The target was an HPr domain-containing protein from Fictibacillus.

Target sequence: MKNISSRSYSANGKITAAKAMSILKTAHKYKNKVFISREGMTLPAQQLASLVSFFLTLKEGESFLVIAEGRDADAFLDHLHHQFQ

Starting minibinder: DEEEEEEEDERLVKLIQNRPKGLSFLIEALIEYVNVMGDKEIDVFARHVRLLVKNYKDKKSLVEALRKALKKANSEELRKEVKKFIEEAKEKLQ

The two are predicted to dock like this:
């Protein structure tokens, strides 16, 4: 049984606190486990401290993944995509 | 485990002391979190800011960041909490 989806993003400009928190907002709305990952580091995206530390240490231009597990994983990622445009 | 969460929070405060705009990013993130999640989450804001009042070395910058955040706080309860911490941080300057 697998309901795991991910989407890749790039820090082409500064990721604002509002954009970073949109991950947490969207995760609250859906019944998915959400992770954020880069270069072998994977953190639970539903913890504020983890999100802040992740984005404060993210280098300009660096790629990261948002990973969603659960029934609504694709819907979560589609919704989040609109927040990151 | 509460001990692990406290260590993570303390590590976060140390992380932001060495980064330009780290303080403003954290405080803006906390405000946005409560604006979105509602007043029931004010305790999350309070827990983090209490650690900042205790441990963030540049209290003047903390006061300035909180004053800017006050303008972005959507609810009266959140604004009251921000004002409380502004006064607490100002007391540490004395």
């Amino acid at each position: 049984m697998k309901n795991i989806s991910s989407r890749s993003y790039s820090a082409n400009g500064k990721i604002t606190a509002a954009k970073a928190m949109s991950i947490l907002k969207t995760a609250h709305k859906y019944k998915n486990k959400v992770f954020i990952s880069r270069e072998g580091m994977t953190l639970p995206a539903q913890q504020l401290a983890s999100l802040v530390s992740f984005f404060l240490t993210l280098k300009e231009g660096e790629s990261f993944l948002v990973i969603a597990e659960g029934r609504d994983a694709d819907a979560f990622l589609d919704h989040l995509h609109h927040q990151f445009q | 485990d509460e001990e692990e969460e406290e260590e993570e929070d303390e590590r976060l405060v140390k992380l932001i002391q060495n980064r330009p705009k780290g303080l403003s990013f954290l405080i803006e993130a906390l405000i946005e979190y409560v604006n979105v999640m509602g007043d029931k989450e004010i305790d999350v804001f309070a827990r983090h800011v209490r650690l900042l009042v205790k441990n963030y070395k540049d209290k003047k910058s903390l006061v300035e960041a909180l004053r800017k955040a006050l303008k972005k706080a959507n609810s009266e309860e959140l604004r009251k909490e921000v004002k409380k911490f502004i006064e607490e941080a100002k007391e540490k300057l004395q």

Every structure here, and every gain, loss or tie, was computed rather than measured.

Owing to Asp1Ser/Glu8Gln/Phe25Tyr, the complex was predicted to strengthen in trial 1. On binder helix 2, Phe25 had rested against target Thr16, Ala17, Val52, Phe55 and Leu56. Tyrosine kept all but Phe55 and added a hydrogen bond to the backbone of target Ile15. On helix 1, Gln8 hydrogen-bonded to target Gln47 and met Ala49, both of which glutamate had only grazed. Binder position 1 stayed out of the interface, and binder Leu12 lost target Ser53. The new hydrogen bonds plausibly helped, though no substitution was tested alone. This variant became the incumbent, the design on which further trials were built.

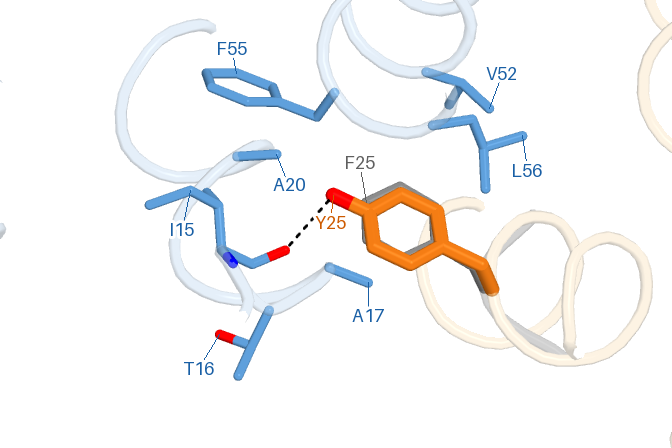
Phe25Tyr near target Ile15, Thr16, Val52 and Leu56, with the old side chain gray, the new one orange and target residues blue. Each close-up shows one of several predicted models, with close polar atoms joined by dashes; the text counts only contacts that most of the models share.

With Leu12Asp in place in trial 2, the modelled target was engaged far worse than by the incumbent. This helix 1 leucine had covered target Ala49 and Val52, and the variant could not be placed reliably. Burying a carboxylate against those nonpolar side chains would cost it water without supplying a partner, which probably explained the loss.

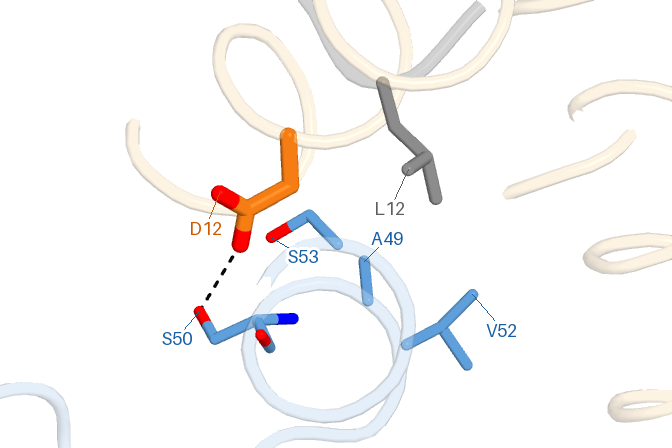
Leu12Asp beside target Ala49, Ser50, Val52 and Ser53.

The Leu12Glu variant of trial 3 was expected to bind far less tightly than the incumbent. Again, no dependable binding mode emerged. Glutamate's extra methylene did not rescue it, suggesting that the patch at target Ala49 and Val52 needed a nonpolar partner more than extra reach.

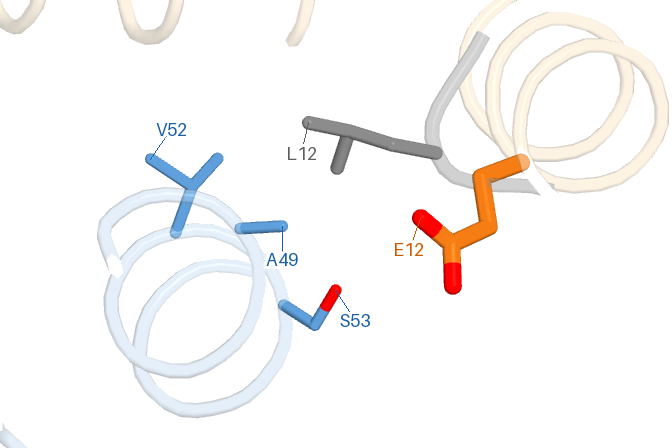
Leu12Glu overlaid on the earlier design's pose, with target Ala49, Val52 and Ser53.

Owing to Glu28Gln/Ala29Glu/Met37Ser, the computed complex weakened greatly in trial 4. Along binder helix 2, Glu28 had skimmed target Ala17, Ala29 had sat against target Met21, and Met37 had reached target His28. The variant had no clear docking position. Crowding a charge against the target methionine and shortening residue 37 were both possible causes.

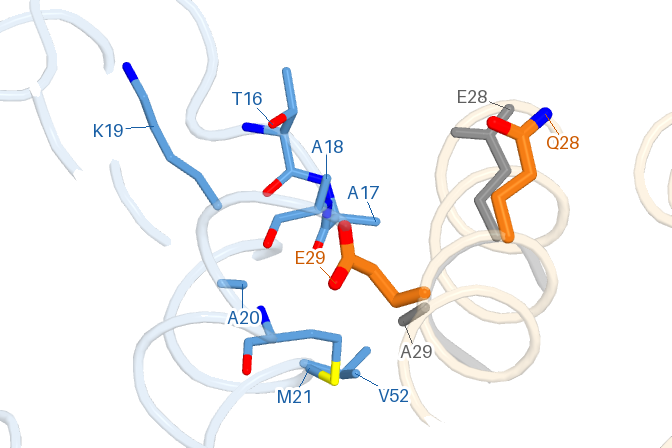
Ala29Glu and Glu28Gln overlaid on the earlier pose, near target Ala17, Ala18 and Met21.

With Gly22Glu in place in trial 5, predicted engagement was far worse than the incumbent's. The glycine, early in helix 2, had only brushed target Leu56, whereas glutamate lay against it. Meanwhile, binder Met37 shifted from target His28 to Lys25. The fuller contact may have been a liability, putting bulk and charge beside a leucine where glycine had allowed a close approach.

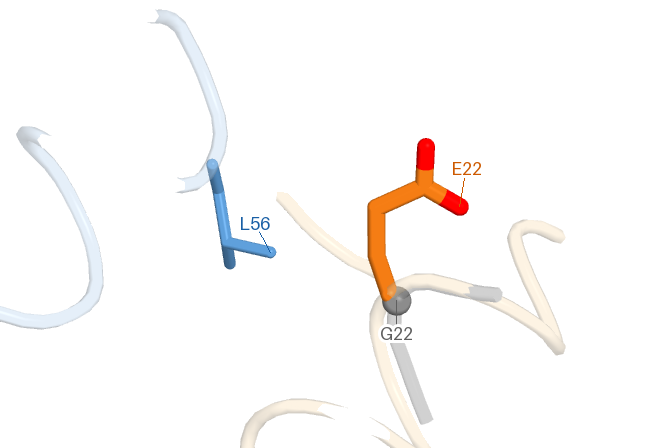
Gly22Glu next to target Leu56.

The Leu15Lys/Lys21Glu/Leu30Tyr variant of trial 6 was predicted to bind less tightly than the incumbent. On binder helix 1, Leu15 had spanned target Ser53 and Thr57, but lysine scarcely reached Ser53. Tyr30 kept the contact with target Leu48, and binder loop position 21 had no stable partner either way. Binder Leu12 also traded target Ala49 for Ser53, and binder Ala29 traded target Met21 for Val52. Lost packing at position 15 or a nudge from the larger ring could have been responsible.

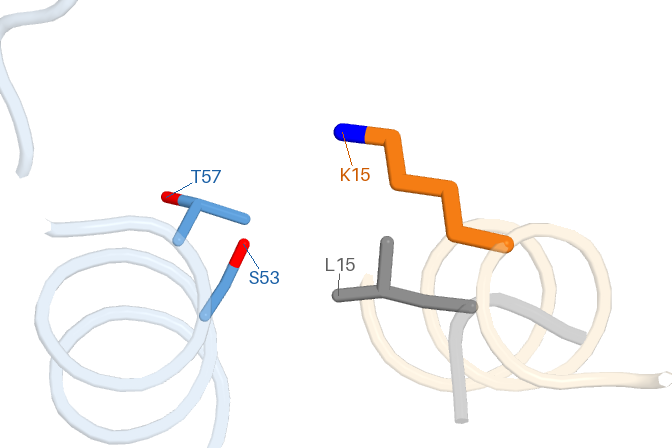
Leu15Lys opposite target Ser53 and Thr57.

Owing to Arg19Tyr, the modelled complex strengthened in trial 7. In the loop after binder helix 1, arginine had leaned on target Leu56 alone, while tyrosine covered both Leu56 and Thr57. Binder Ile16 also gained target Leu56, and binder Met37 gained target Leu24. A broad, uncharged ring presumably suited the leucine and the threonine's methyl group better than a flexible, charged chain did. The substitution was carried forward in the new incumbent.

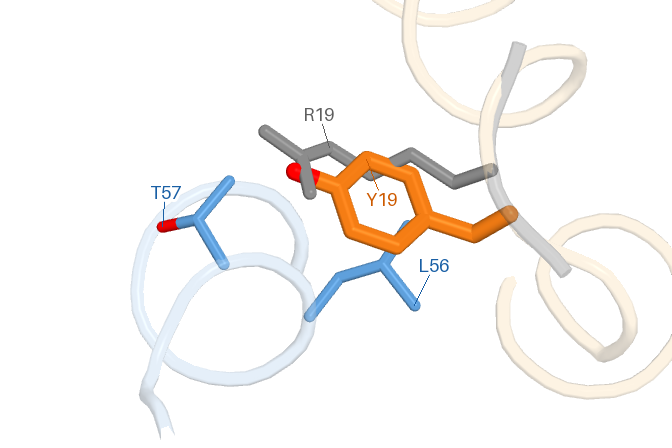
Arg19Tyr with target Leu56 and Thr57.

With Leu12Asp/Ile16Val/Glu32Leu in place in trial 8, the target was predicted to be engaged far worse than by the new incumbent. Binder Leu12 had contacted target Ala49 and Val52, Ile16 target Leu56, and Glu32 target Met21. No trustworthy arrangement was found for the variant. Since Leu12Asp alone had done similar damage earlier, the trial said little about its companions.

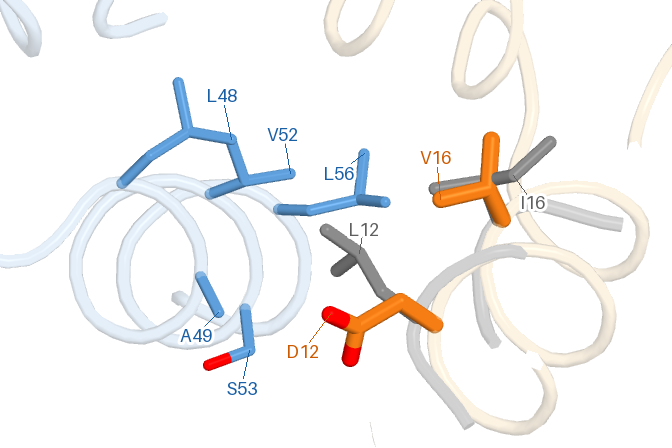
Leu12Asp and Ile16Val overlaid on the earlier pose, facing target Ala49, Val52 and Leu56.

The Val44Glu variant of trial 9 was expected to bind much less tightly than the incumbent. Neither residue at this helix 3 position touched the target consistently. Binder Glu32 gained target Ala18 and binder Gln8 lost target Ala49, small shifts that did not explain so large a drop. The charge might have disturbed the binder's own helix packing.

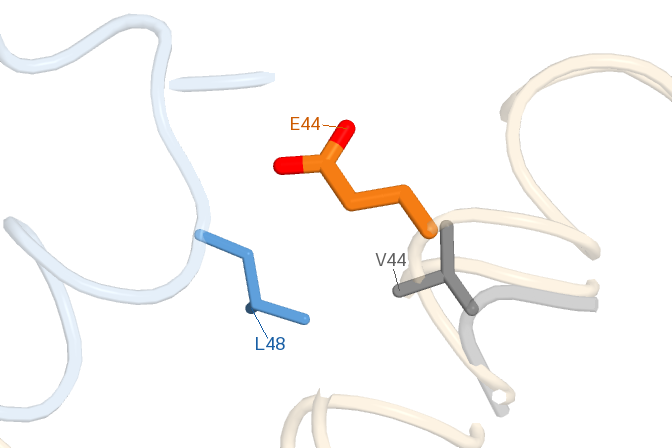
Val44Glu shown with target Leu48.

Owing to Leu12Asp, now on the Tyr19 background, the computed complex weakened sharply in trial 10. With the leucine facing target Ala49 and Val52 gone, the binder's placement again became uncertain. The added packing around binder Tyr19 apparently could not offset an acid on this nonpolar patch.

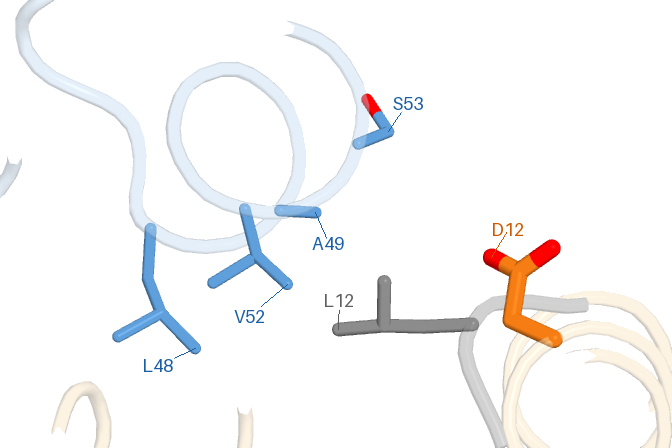
Leu12Asp overlaid on the earlier pose, beside target Leu48, Ala49, Val52 and Ser53.

With Leu12Ala/Leu15Phe/Ala29Tyr in place in trial 11, modelled engagement fell far below the incumbent's. There was no reliable complex to inspect. Alanine may have left a gap over target Ala49 and Val52, while the new rings may have crowded target Ser53 and Thr57 from binder position 15, and target Met21 from position 29. None of the substitutions added charge, so shape seemed to matter as well.

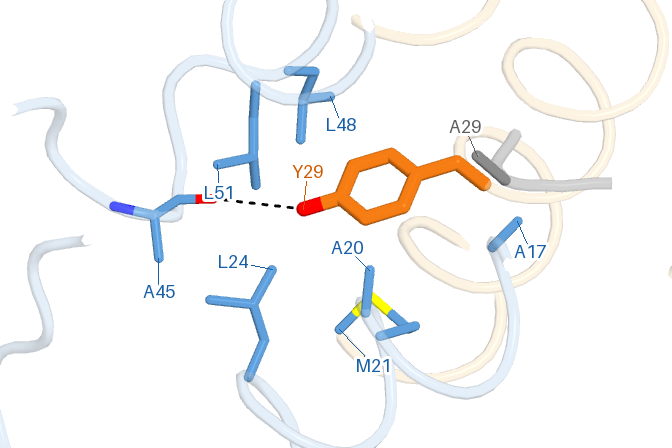
Ala29Tyr among target Ala17, Ala20, Met21, Leu24 and Leu48.

The Leu26Asn/Leu30Lys/Met37Gln variant of trial 12 was predicted to bind far less tightly than the incumbent. The original residues had formed a nonpolar stripe along binder helix 2, with Leu26 on target Val52, Leu30 on target Leu48, and Met37 on target Leu24 and His28. Making all three polar left no convincing bound orientation, probably because so much hydrophobic surface vanished at once.

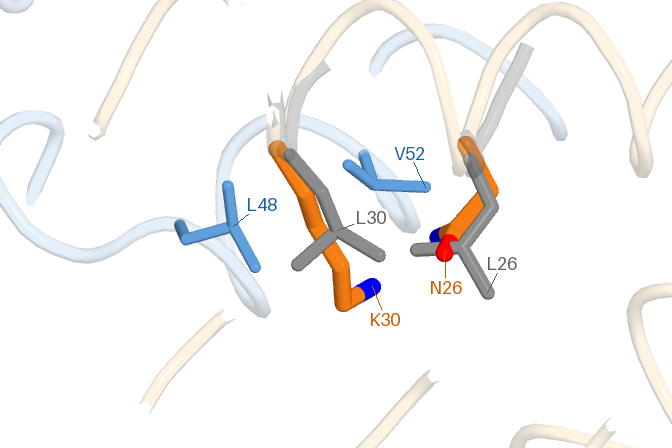
Leu26Asn and Leu30Lys overlaid on the earlier pose, with target Leu48 and Val52.

Owing to Glu28Asp/Leu30Phe/Glu32Leu, the complex was expected to weaken greatly in trial 13. These helix 2 positions had respectively grazed target Ala17 and rested on target Leu48 and Met21, and the variant's position was unresolved. A rigid ring at 30 or a branched side chain at 32 might have fitted poorly despite being nonpolar, but the contacts did not identify a cause.

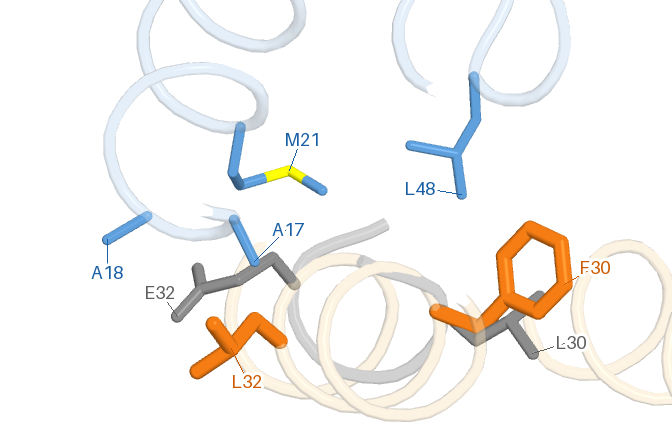
Glu32Leu and Leu30Phe near target Ala17, Ala18, Met21 and Leu48.

With Tyr33Leu in place in trial 14, the modelled target was engaged about as well as by the incumbent. The helix 2 tyrosine had contacted target Leu24 and Leu48, and leucine kept Leu48 while exchanging Leu24 for Met21. Binder Gln8 regained its hydrogen bond to target Gln47, and binder Leu26 lost target Val52. This hydrophobic patch seemed to accept either an aromatic or an aliphatic partner. Without a clear gain, the incumbent kept Tyr33.

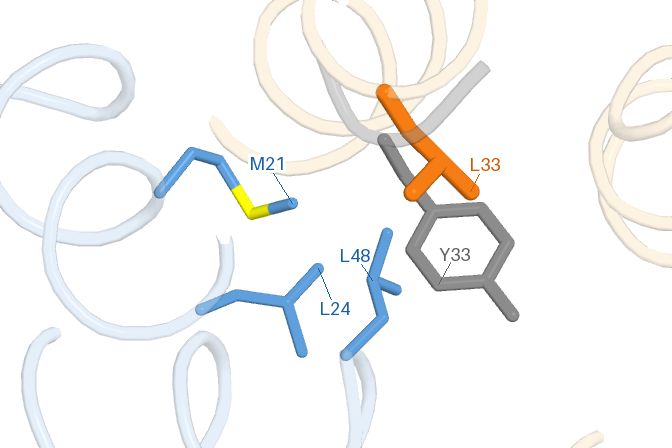
Tyr33Leu among target Met21, Leu24 and Leu48.

The Tyr19Asn variant of trial 15 was expected to bind less tightly than the incumbent. Where the ring had covered target Leu56 and Thr57, asparagine made only glancing contact with Leu56. Binder Ile16 lost target Leu56 and binder Met37 lost target Leu24, undoing the gains of trial 7. Binder Tyr25 added a hydrogen bond to the backbone of target Thr16, and binder Glu32 met target Ala18, but these did not compensate. Tyrosine's advantage therefore probably involved its broad surface, beyond simply removing arginine's charge.

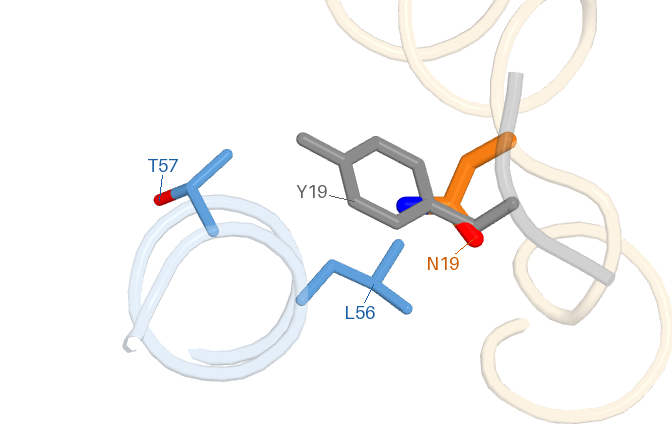
Tyr19Asn beside target Leu56 and Thr57.

Owing to Tyr25Asp/Glu32Ser/Val36Ile, the predicted complex weakened severely in trial 16. No binding geometry could be trusted. Aspartate was probably too short and too polar to replace a ring that had hydrogen-bonded to the target's Ile15 backbone while lying against its Thr16, Ala17, Val52 and Leu56. However, binder Glu32 had contacted target Met21, and binder Val36 target Leu24 and Lys25, so those substitutions may have contributed.

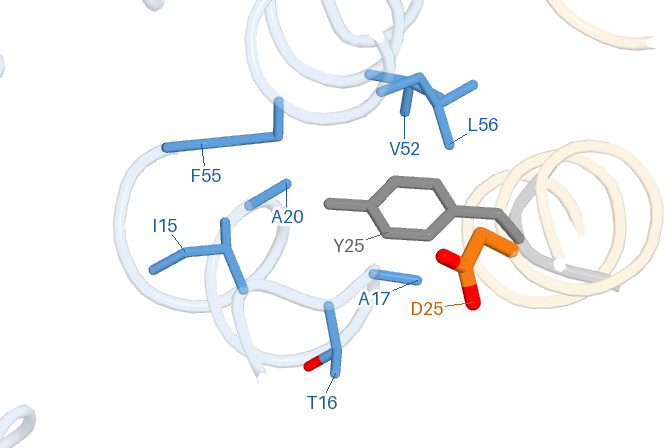
Tyr25Asp near target Ile15, Thr16, Ala17, Val52 and Leu56.

With Leu15Thr/Ile16Val/Val36Glu in place in trial 17, computed engagement was worse than the incumbent's. Thr15 merely skimmed target Ser53, Leu56 and Thr57, where leucine had sat firmly on Ser53 and Thr57, and Val16 no longer held target Leu56. Glu36 kept target Lys25 but lost Leu24. Binder Glu32 and Met37 also lost target Met21 and Leu24, respectively. Thinner packing on both helices likely outweighed any benefit from placing an acid near a lysine.

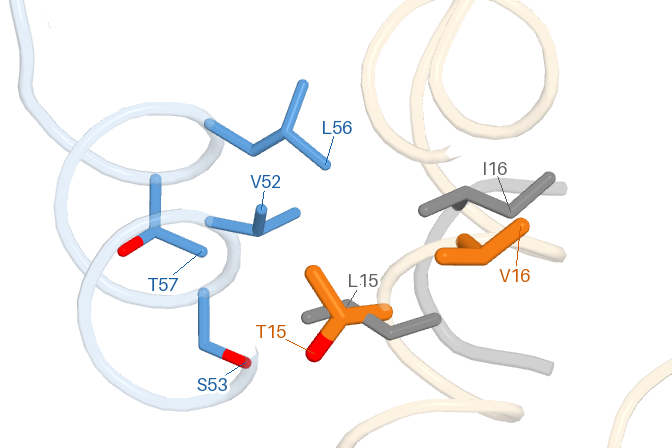
Leu15Thr and Ile16Val opposite target Val52, Ser53, Leu56 and Thr57.

The Ile16Tyr/Tyr19Thr/Ala29Lys variant of trial 18 was predicted to bind far less tightly than the incumbent. Binder Ile16 and Tyr19 had shared target Leu56, with Tyr19 also covering Thr57, and binder Ala29 had faced target Met21. The variant found no well-defined position. Extra bulk at 16, loss of the ring at 19 and a long, charged chain at 29 were all plausible causes that could not be separated.

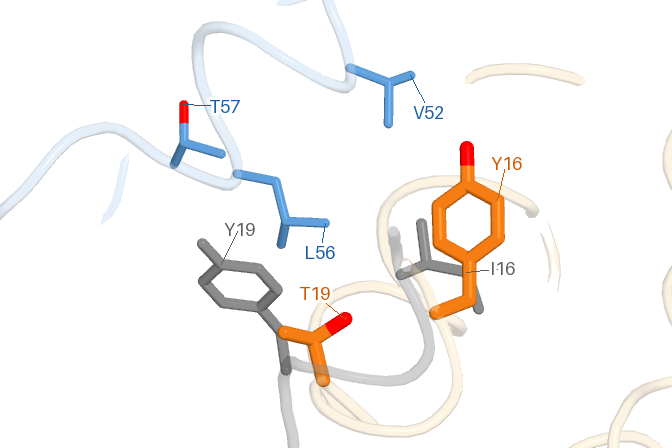
Ile16Tyr and Tyr19Thr overlaid on the earlier pose, with target Val52, Leu56 and Thr57.

The best design overall was the incumbent from trial 7, carrying Asp1Ser/Glu8Gln/Arg19Tyr/Phe25Tyr. It was predicted to bind far better than the starting minibinder, and its interface was modelled with confidence.

Final sequence: SEEEEEEQDERLVKLIQNYPKGLSYLIEALIEYVNVMGDKEIDVFARHVRLLVKNYKDKKSLVEALRKALKKANSEELRKEVKKFIEEAKEKLQ

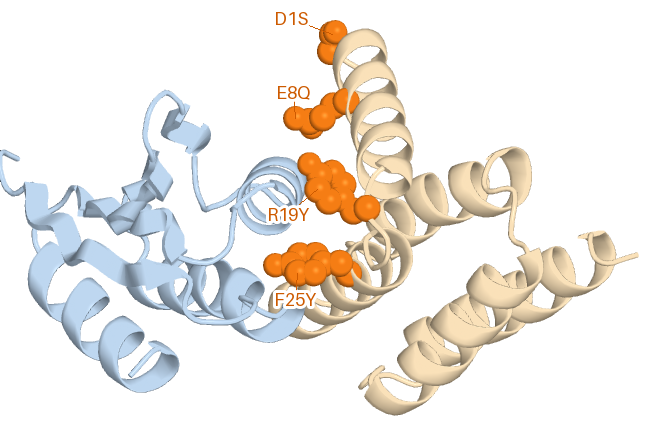
The whole final complex, with the target pale blue, the binder pale orange and side chains that differ from the start as orange spheres.

Overall, the predictions favored a close-fitting, mostly nonpolar face over target Met21, Leu24, Leu48, Ala49, Val52 and Leu56. The clearest preferences in the binder were for leucine at 12, against target Ala49 and Val52, and a broad ring at 19, across target Leu56 and Thr57. Glycine was strongly preferred to glutamate at binder position 22, while position 33 accepted tyrosine or leucine about equally.

Evidence for the other interface positions came from combined substitutions and was less certain. It favored tyrosine at binder position 25, pairing ring packing with a hydrogen bond to the target's Ile15 backbone, and a small residue at 29, opposite target Met21. It also supported keeping the binder's hydrophobic Leu15, Ile16, Leu26, Leu30, Val36 and Met37. Binder Gln8 still contacted target Ala49 in the final model, although its hydrogen bond did not persist.

The predictions argued against acids at binder positions 12, 22 and 44, even though the last made no stable target contact. They also disfavored variants that shortened the side chains around target Leu56 and Thr57, enlarged binder Ala29, or turned the nonpolar stripe of binder helix 2 polar.